Student: The target is a bacterial fasciclin domain-containing protein, and the binder is a nanobody.

Target: MPAKIRRKKFRGRQSNERAAAVKAAGLVETLQGAGPFTVFAPTNEAFNLLPAGTVDDLVKPGNQATLTAILTYHVVPGRLDSKELEKRARKNGGKAELTTVQGAKLWVMKDDAGNWWVTDGKGGTAKITIANVHQKNGVIHVIDHVLMPAP

Starting nanobody: QVQLVESGGGLVQPGGSLRLSCAASGFFDSIAIMAWFRQAPGKEREGVSWLLLDDGRTTYVDSVKDRFTISRHNANNTVYLQMNMLKPEDTAIYYCAAIATVRRGDGFVLRFYWGQGTQVTVSS

A model of the two together, with the target as the first chain:
């Protein structure tokens, strides 16, 4: 059976869910090409936390460069499962510093409770809610907020 | 479809320099990033440097910072990687990549386009 999250019905929210699903599918499709890549994949609910109209504005033709920057900010070269993230964090004072395909940095750390967090260039944080989704060409970490690079 | 052709690889002594070129052709007005990746023997492909075509910002992984320079020739869709102070650990196949947002239905996906690779060998 496919994951139950995809089958959960949210009446009255279909347009936002379709836009978010298209964005998530685009990030997952990155792993169908040559890799390896690690993808921090926001949920549909993570996209819904963006200010109203944000996704609609980003998909306009004049914003393609901004959209590409945000999408590629969620992609890191290499196969970085939680074991590798923990190793890198230990070598760097508890915080793994990752260079994204967009070029800006992400910082990944594990808190005292064992939860994994990602800090973006705008100081926002996202929790990794499902880690280590292994794929042929990489790893997916599901996150609860959209990551944003600094301007 | 975008086509990428790398050139400029070869054999060089430690401390030497090489300049790689990547010529892009085909339909490319959706390309936002040109990049260099490399794959050393027995290792997975890793990123080296990125050039954002919109504003010209460049990024480097730490292991090549201050030794490698990515640049663009404005007139002919060619991206270069100047590699100075080469070390044996820089030995790899170097790949050019173009990263585009491509329309899919009513949304967009990221698409990577790759060249064939060019061998760089740094030997004592």

Where is the site?

Tutor: It spans a helical face and the neighboring strands and loops. All structures and binding effects here are computed, not measured. Numbering is sequential along each chain, not by an antibody scheme. Each trial alters the parent sequence, the best design so far.

Student: What does I99→F + F112→I do in CDR3? I99 grazes target T72 and V101, while F112 rests on target T30, F37 and V101.

Tutor: Predicted affinity rises, and both swaps are kept. F99 packs against target F37, T72 and V101, while I112 retains only target F37. The ring may fill this largely nonpolar patch better from position 99.

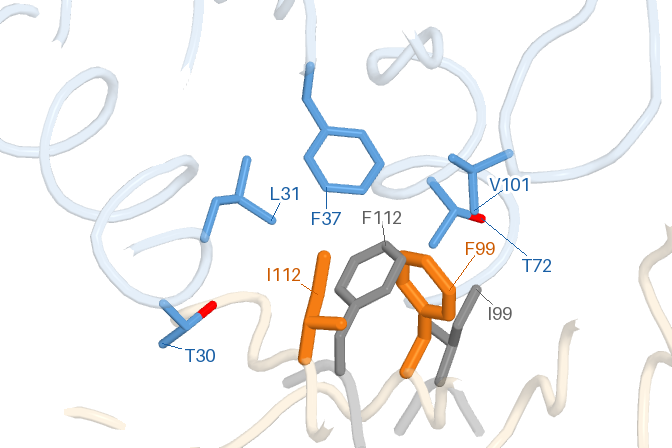
I99→F + F112→I near target F37, T72 and V101, with old side chains gray, new ones orange and target residues blue. Only one of the repeated predictions is pictured each time, with dashes for its possible hydrogen bonds; the text goes by what most predictions agree on, which may be fewer bonds.

Student: And F99→D + D106→W? F99 covers that patch; D106, also in CDR3, has no stable contact.

Tutor: The variant ranks far worse, with no reliable pose. Burying a carboxylate could be costly, though the tryptophan may contribute.

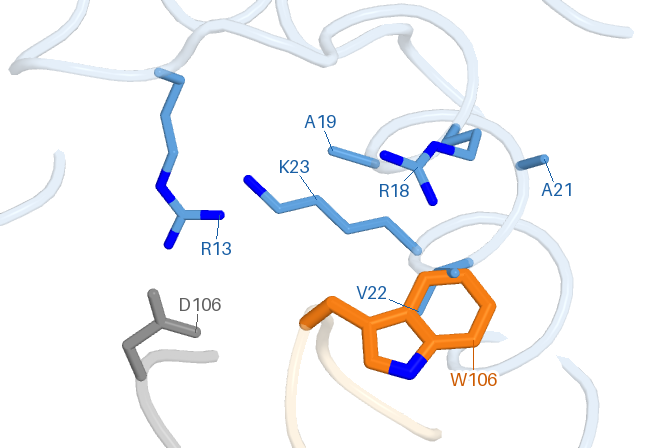
D106→W, overlaid on the earlier pose, near target R18 and V22.

Student: What about T101→I + D106→V? Binder T101 hydrogen-bonds to target T68 and, through its backbone, Q64. D106 is free.

Tutor: It underperforms in silico. I101 merely packs on T68, and V106 finds no partner. Losing threonine's hydroxyl is a plausible cause.

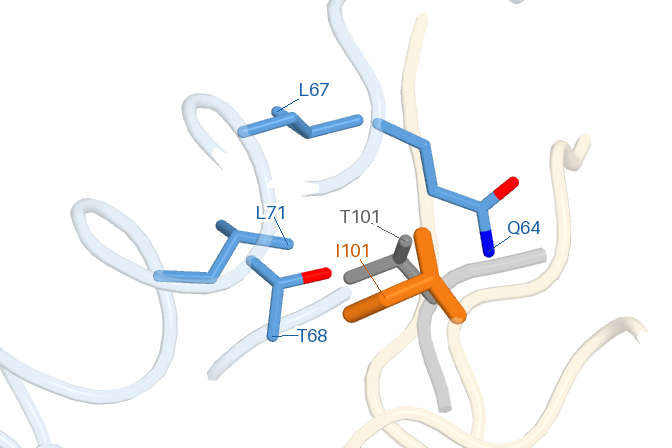
T101→I near target Q64, L67 and T68.

Student: Take W50→I + D106→W + V109→Y + I112→Q. In CDR2, W50 lies on target P77, T99 and V101, hydrogen-bonding to V101's backbone. D106 is free, V109 touches target E29, and I112 target F37.

Tutor: Predicted affinity falls sharply, and no dependable pose emerges. Isoleucine cannot supply tryptophan's hydrogen bond, but any of these swaps could be responsible.

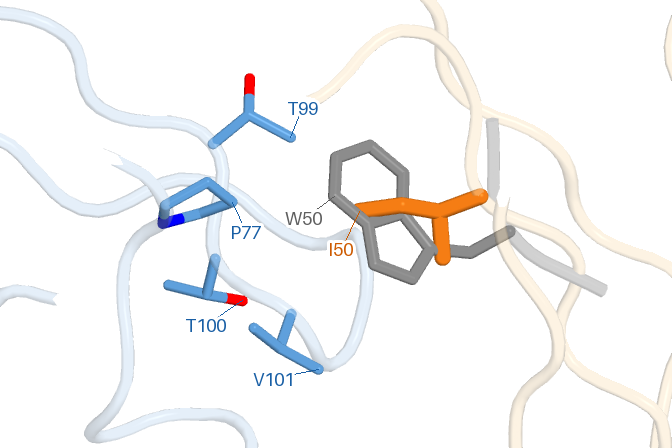
W50→I near target P77, T99 and V101.

Student: How does A32→P + F99→I fare? A32, in CDR1, touches target T68, and F99 target F37, T72 and V101.

Tutor: It ranks worse. P32 loses T68, I99 misses target F37, and binder W50 and V109 leave target P77 and E29. Reduced packing probably matters.

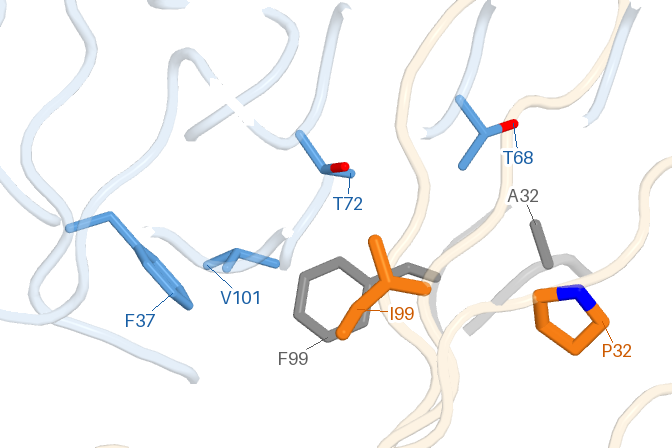
A32→P + F99→I near target F37, T68, T72 and V101.

Student: And S30→R in CDR1, where serine skims target Q64?

Tutor: By the model, it is more likely to bind, so R30 stays. Arginine also only skims Q64, leaving the gain unexplained.

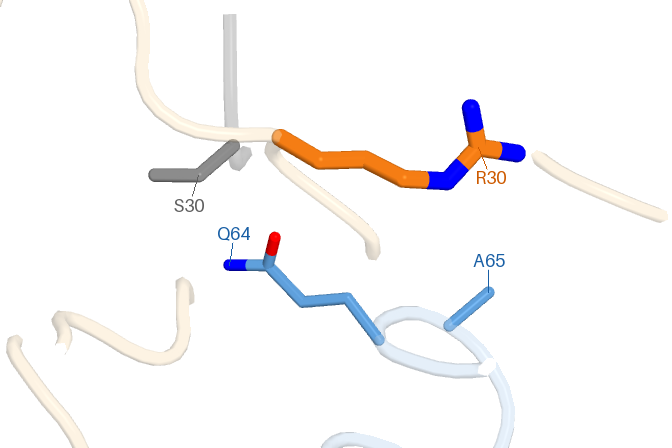
S30→R near target Q64 and A65.

Student: What of A32→D, replacing the alanine against target T68?

Tutor: It ranks far worse. D32 hydrogen-bonds to T68 and packs on target Q64, A65 and T68. However, binder I33 loses target V101, F99 loses target F37, and L110 loses its backbone hydrogen bond to target T30. Those losses seemingly outweigh the local gain.

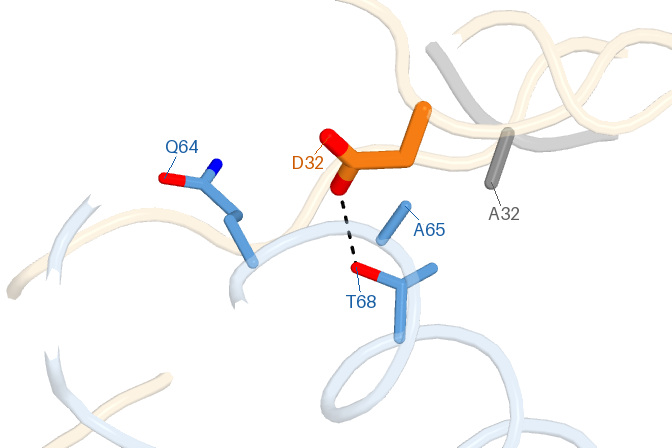
A32→D near target Q64, A65 and T68.

Student: And A32→D + A100→L? A32 touches target T68; A100, in CDR3, has no lasting contact.

Tutor: This pair outperforms in silico and is carried forward. D32 makes the same contacts as before, and L100 just brushes T68. The pose shifts: binder I33 trades target T72 and V101 for A69, framework F37 moves from target F37 to V101, and framework E44 gains a salt bridge with target R88. Since D32 alone loses, leucine makes the difference, perhaps by reseating the loops.

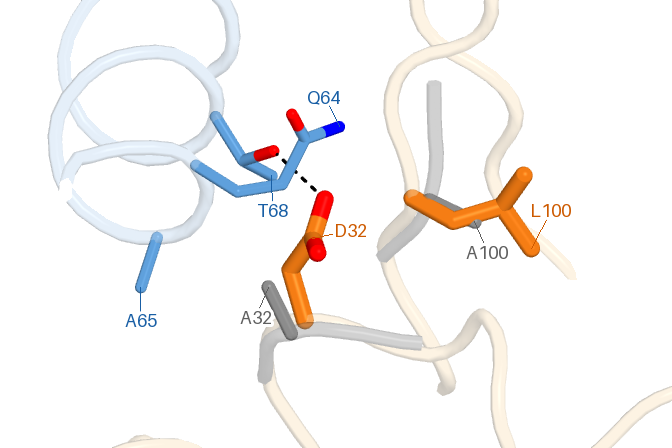
A32→D + A100→L near target Q64, A65 and T68, with the old binder overlaid on the new pose.

Student: What does I33→F do in CDR1? Isoleucine sits on target T68 and A69.

Tutor: Predicted affinity falls steeply. F33 contacts T68 and T72 instead, and binder L52 loses target A65. The ring may fit poorly among its present neighbors.

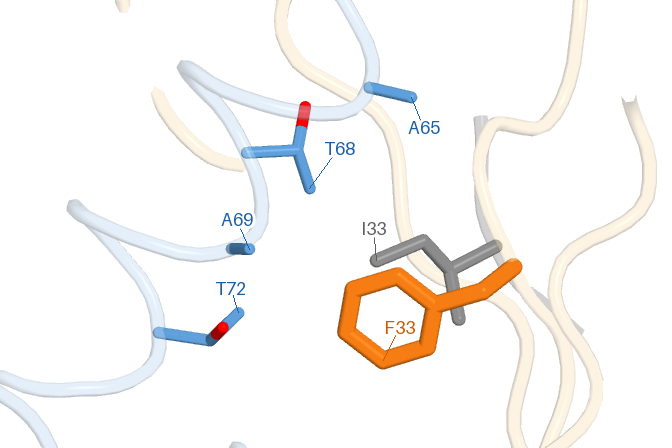
I33→F near target A65, T68, A69 and T72.

Student: Consider I33→F + L52→N + D55→E + Y113→E. I33 touches target T68 and A69. In CDR2, L52 touches target A65 and D55 is free; CDR3's Y113 touches target L31.

Tutor: It ranks better and becomes the parent sequence. In a shifted pose, F33 covers target A65, T68 and A69, N52 grazes A65, and neither glutamate holds a contact. Binder I112 gains target T72, while T101 loses target L71. Removing L52 might accommodate the ring, but no companion swap is isolated.

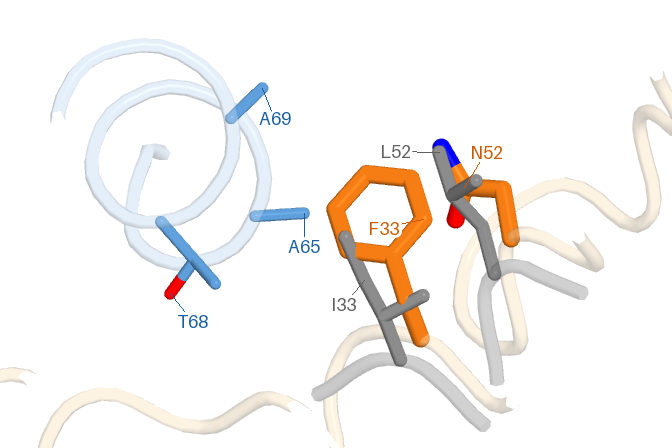
I33→F + L52→N near target A65, T68 and A69.

Student: What about F99→Y + T101→H + F108→Y + I112→Q in CDR3? On the target, F99 touches T72 and V101, F108 touches V59 and L67, and I112 touches T30 and T72. Binder T101 hydrogen-bonds to target Q64 and T68 and packs on L67.

Tutor: The model finds it far less likely to bind and settles on no trustworthy pose. Polar groups may suit those packing sites badly, and histidine may disrupt threonine's bonds.

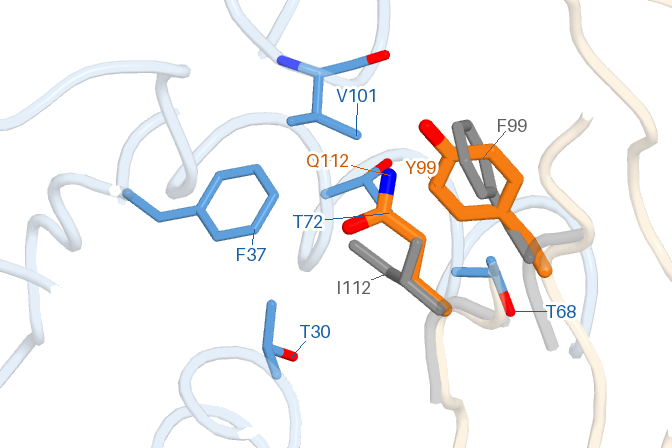
F99→Y + I112→Q, overlaid on the earlier pose, near target T30, T72 and V101.

Student: And N52→Q, where asparagine grazes target A65?

Tutor: Predicted affinity is about unchanged, so N52 remains. The longer glutamine packs on A65, apparently adding little.

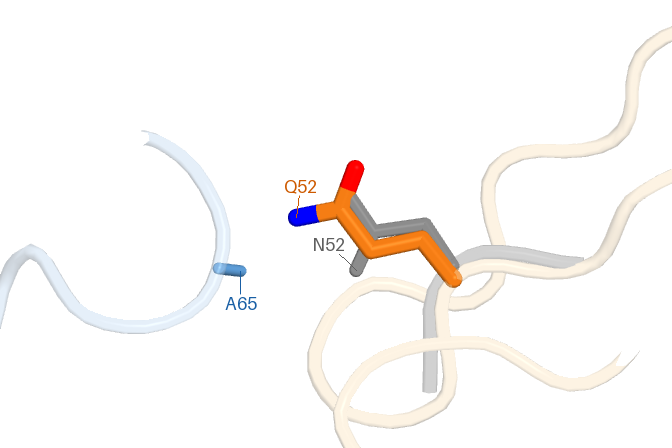
N52→Q near target A65.

Student: How about D106→L + L110→M? D106 now leans on target R18, and CDR3's L110 on target L71 and T72.

Tutor: It underperforms badly in silico, with no credible pose. The cause could be losing an acid beside arginine, replacing branched leucine with flexible methionine, or both.

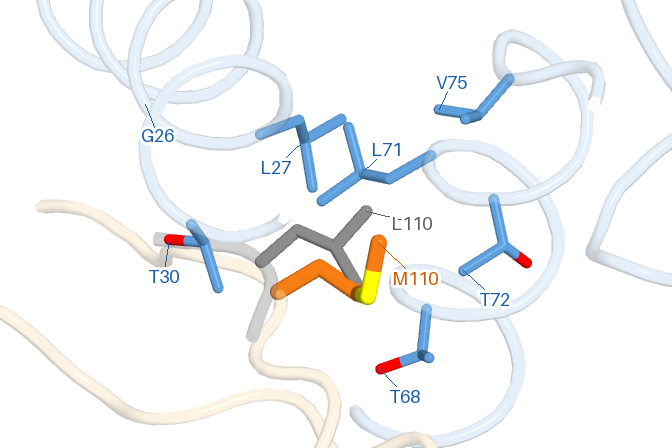
L110→M near target L27, L71 and T72.

Student: And R30→G + D106→S? R30 brushes target P61 and Q64; D106 meets target R18.

Tutor: Predicted affinity falls. G30 makes a backbone hydrogen bond to Q64, but S106 loses R18, and binder T101 loses its backbone bond to target T68. Glycine may also loosen CDR1.

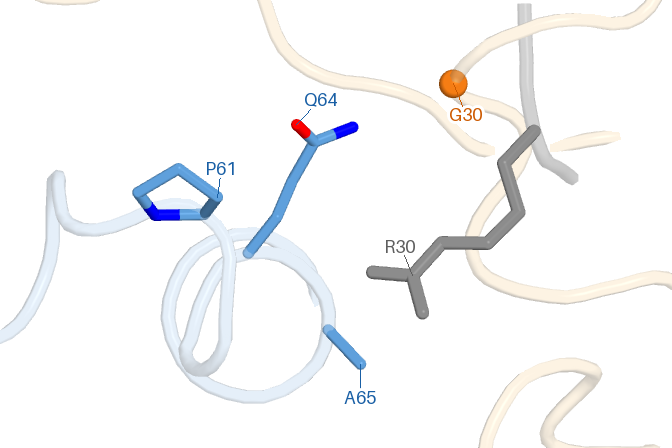
R30→G near target P61, Q64 and A65.

Student: What follows from F99→V + I112→Y? F99 touches target T72 and V101, and I112 target T30 and T72.

Tutor: It ranks far worse. V99 holds no contact, Y112 lands on target A34 and F37, and the pose shifts, taking binder D32 off target Q64 and A65. Moving the ring back to 112 may leave the patch beside 99 underfilled.

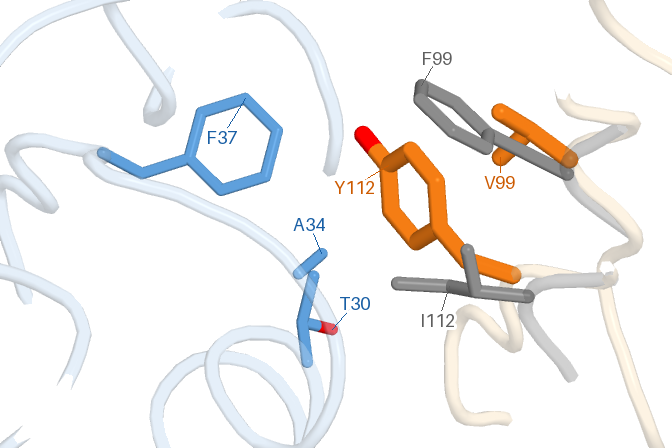
F99→V + I112→Y near target T30, A34 and F37, with the old binder overlaid on the new pose.

Student: And W50→Y? Tryptophan hydrogen-bonds to target V101's backbone and lies against target Q102 and G103.

Tutor: By the model, binding is much less likely. Y50 packs on target P77 and V101 without that bond, and the pose shifts, pulling binder F33 off target A65. The indole's shape and NH probably anchor this side.

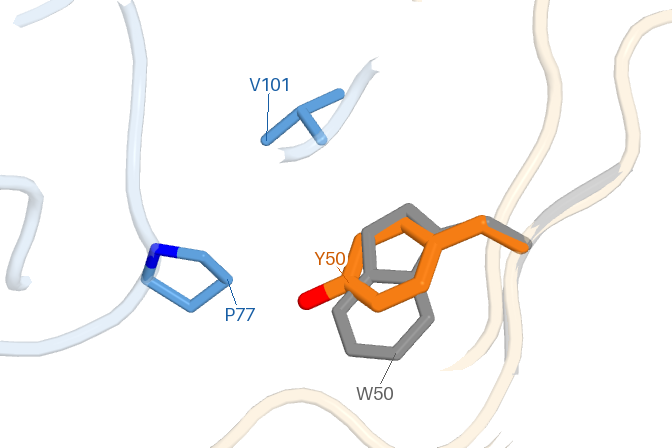
W50→Y near target P77 and V101, with the old binder overlaid on the new pose.

Student: What about L100→H + R111→K in CDR3? L100 brushes target T68, and R111 now lacks a stable partner.

Tutor: It ranks about the same, so the parent sequence stands. H100 also brushes T68, and K111 forms a salt bridge with target E29. Surface salt bridges often add little, though the swaps could offset each other.

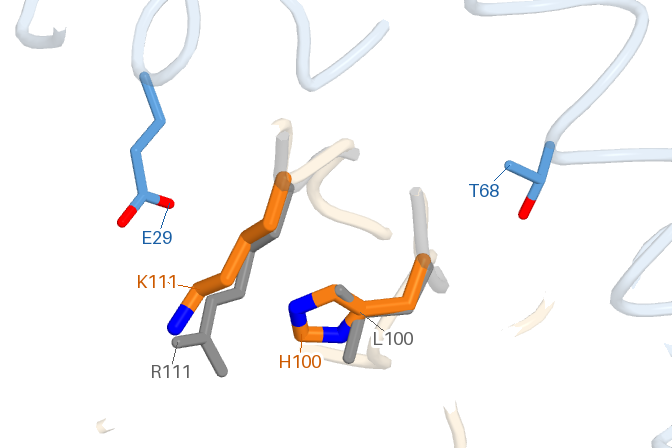
L100→H + R111→K near target T68 and E29.

Student: Which design is best overall?

Tutor: The one carrying S30→R + A32→D + I33→F + L52→N + D55→E + I99→F + A100→L + F112→I + Y113→E. It ranks far better than the start, with a confidently predicted interface.

Final nanobody: QVQLVESGGGLVQPGGSLRLSCAASGFFDRIDFMAWFRQAPGKEREGVSWLNLDEGRTTYVDSVKDRFTISRHNANNTVYLQMNMLKPEDTAIYYCAAFLTVRRGDGFVLRIEWGQGTQVTVSS

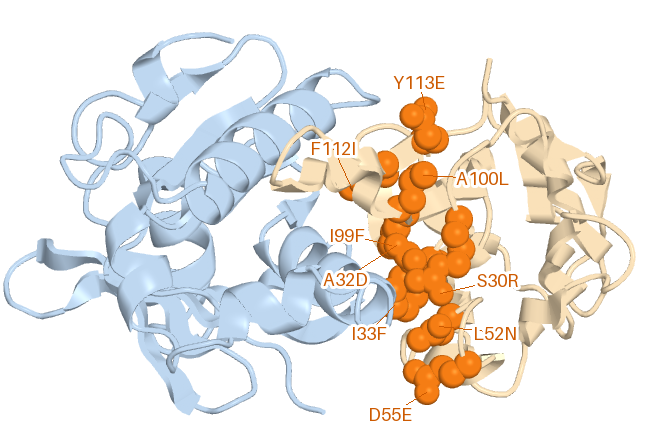
The final complex, with the target pale blue, the binder pale orange and side chains differing from the start as orange spheres.

Student: So what does this target want?

Tutor: The predictions favor tryptophan at binder position 50, bonding to target V101's backbone, and a nonpolar CDR3 face: F99 on target T72 and V101, F108 on V59 and L67, L110 on L71 and T72, and I112 on T30 and T72. They favor small polar side chains at binder 32 and 101, hydrogen-bonding around target Q64 and T68, with F33 covering the same helix. At the edge, binder R104 pairs with target E29, and D106 meets target R18.

They disfavor replacing W50 and, on evidence from combined swaps, shrinking F99, making the CDR3 face polar or removing D106. Avoid introducing D32 or F33 without their companion swaps: each ranks far worse alone, yet both belong to the best design.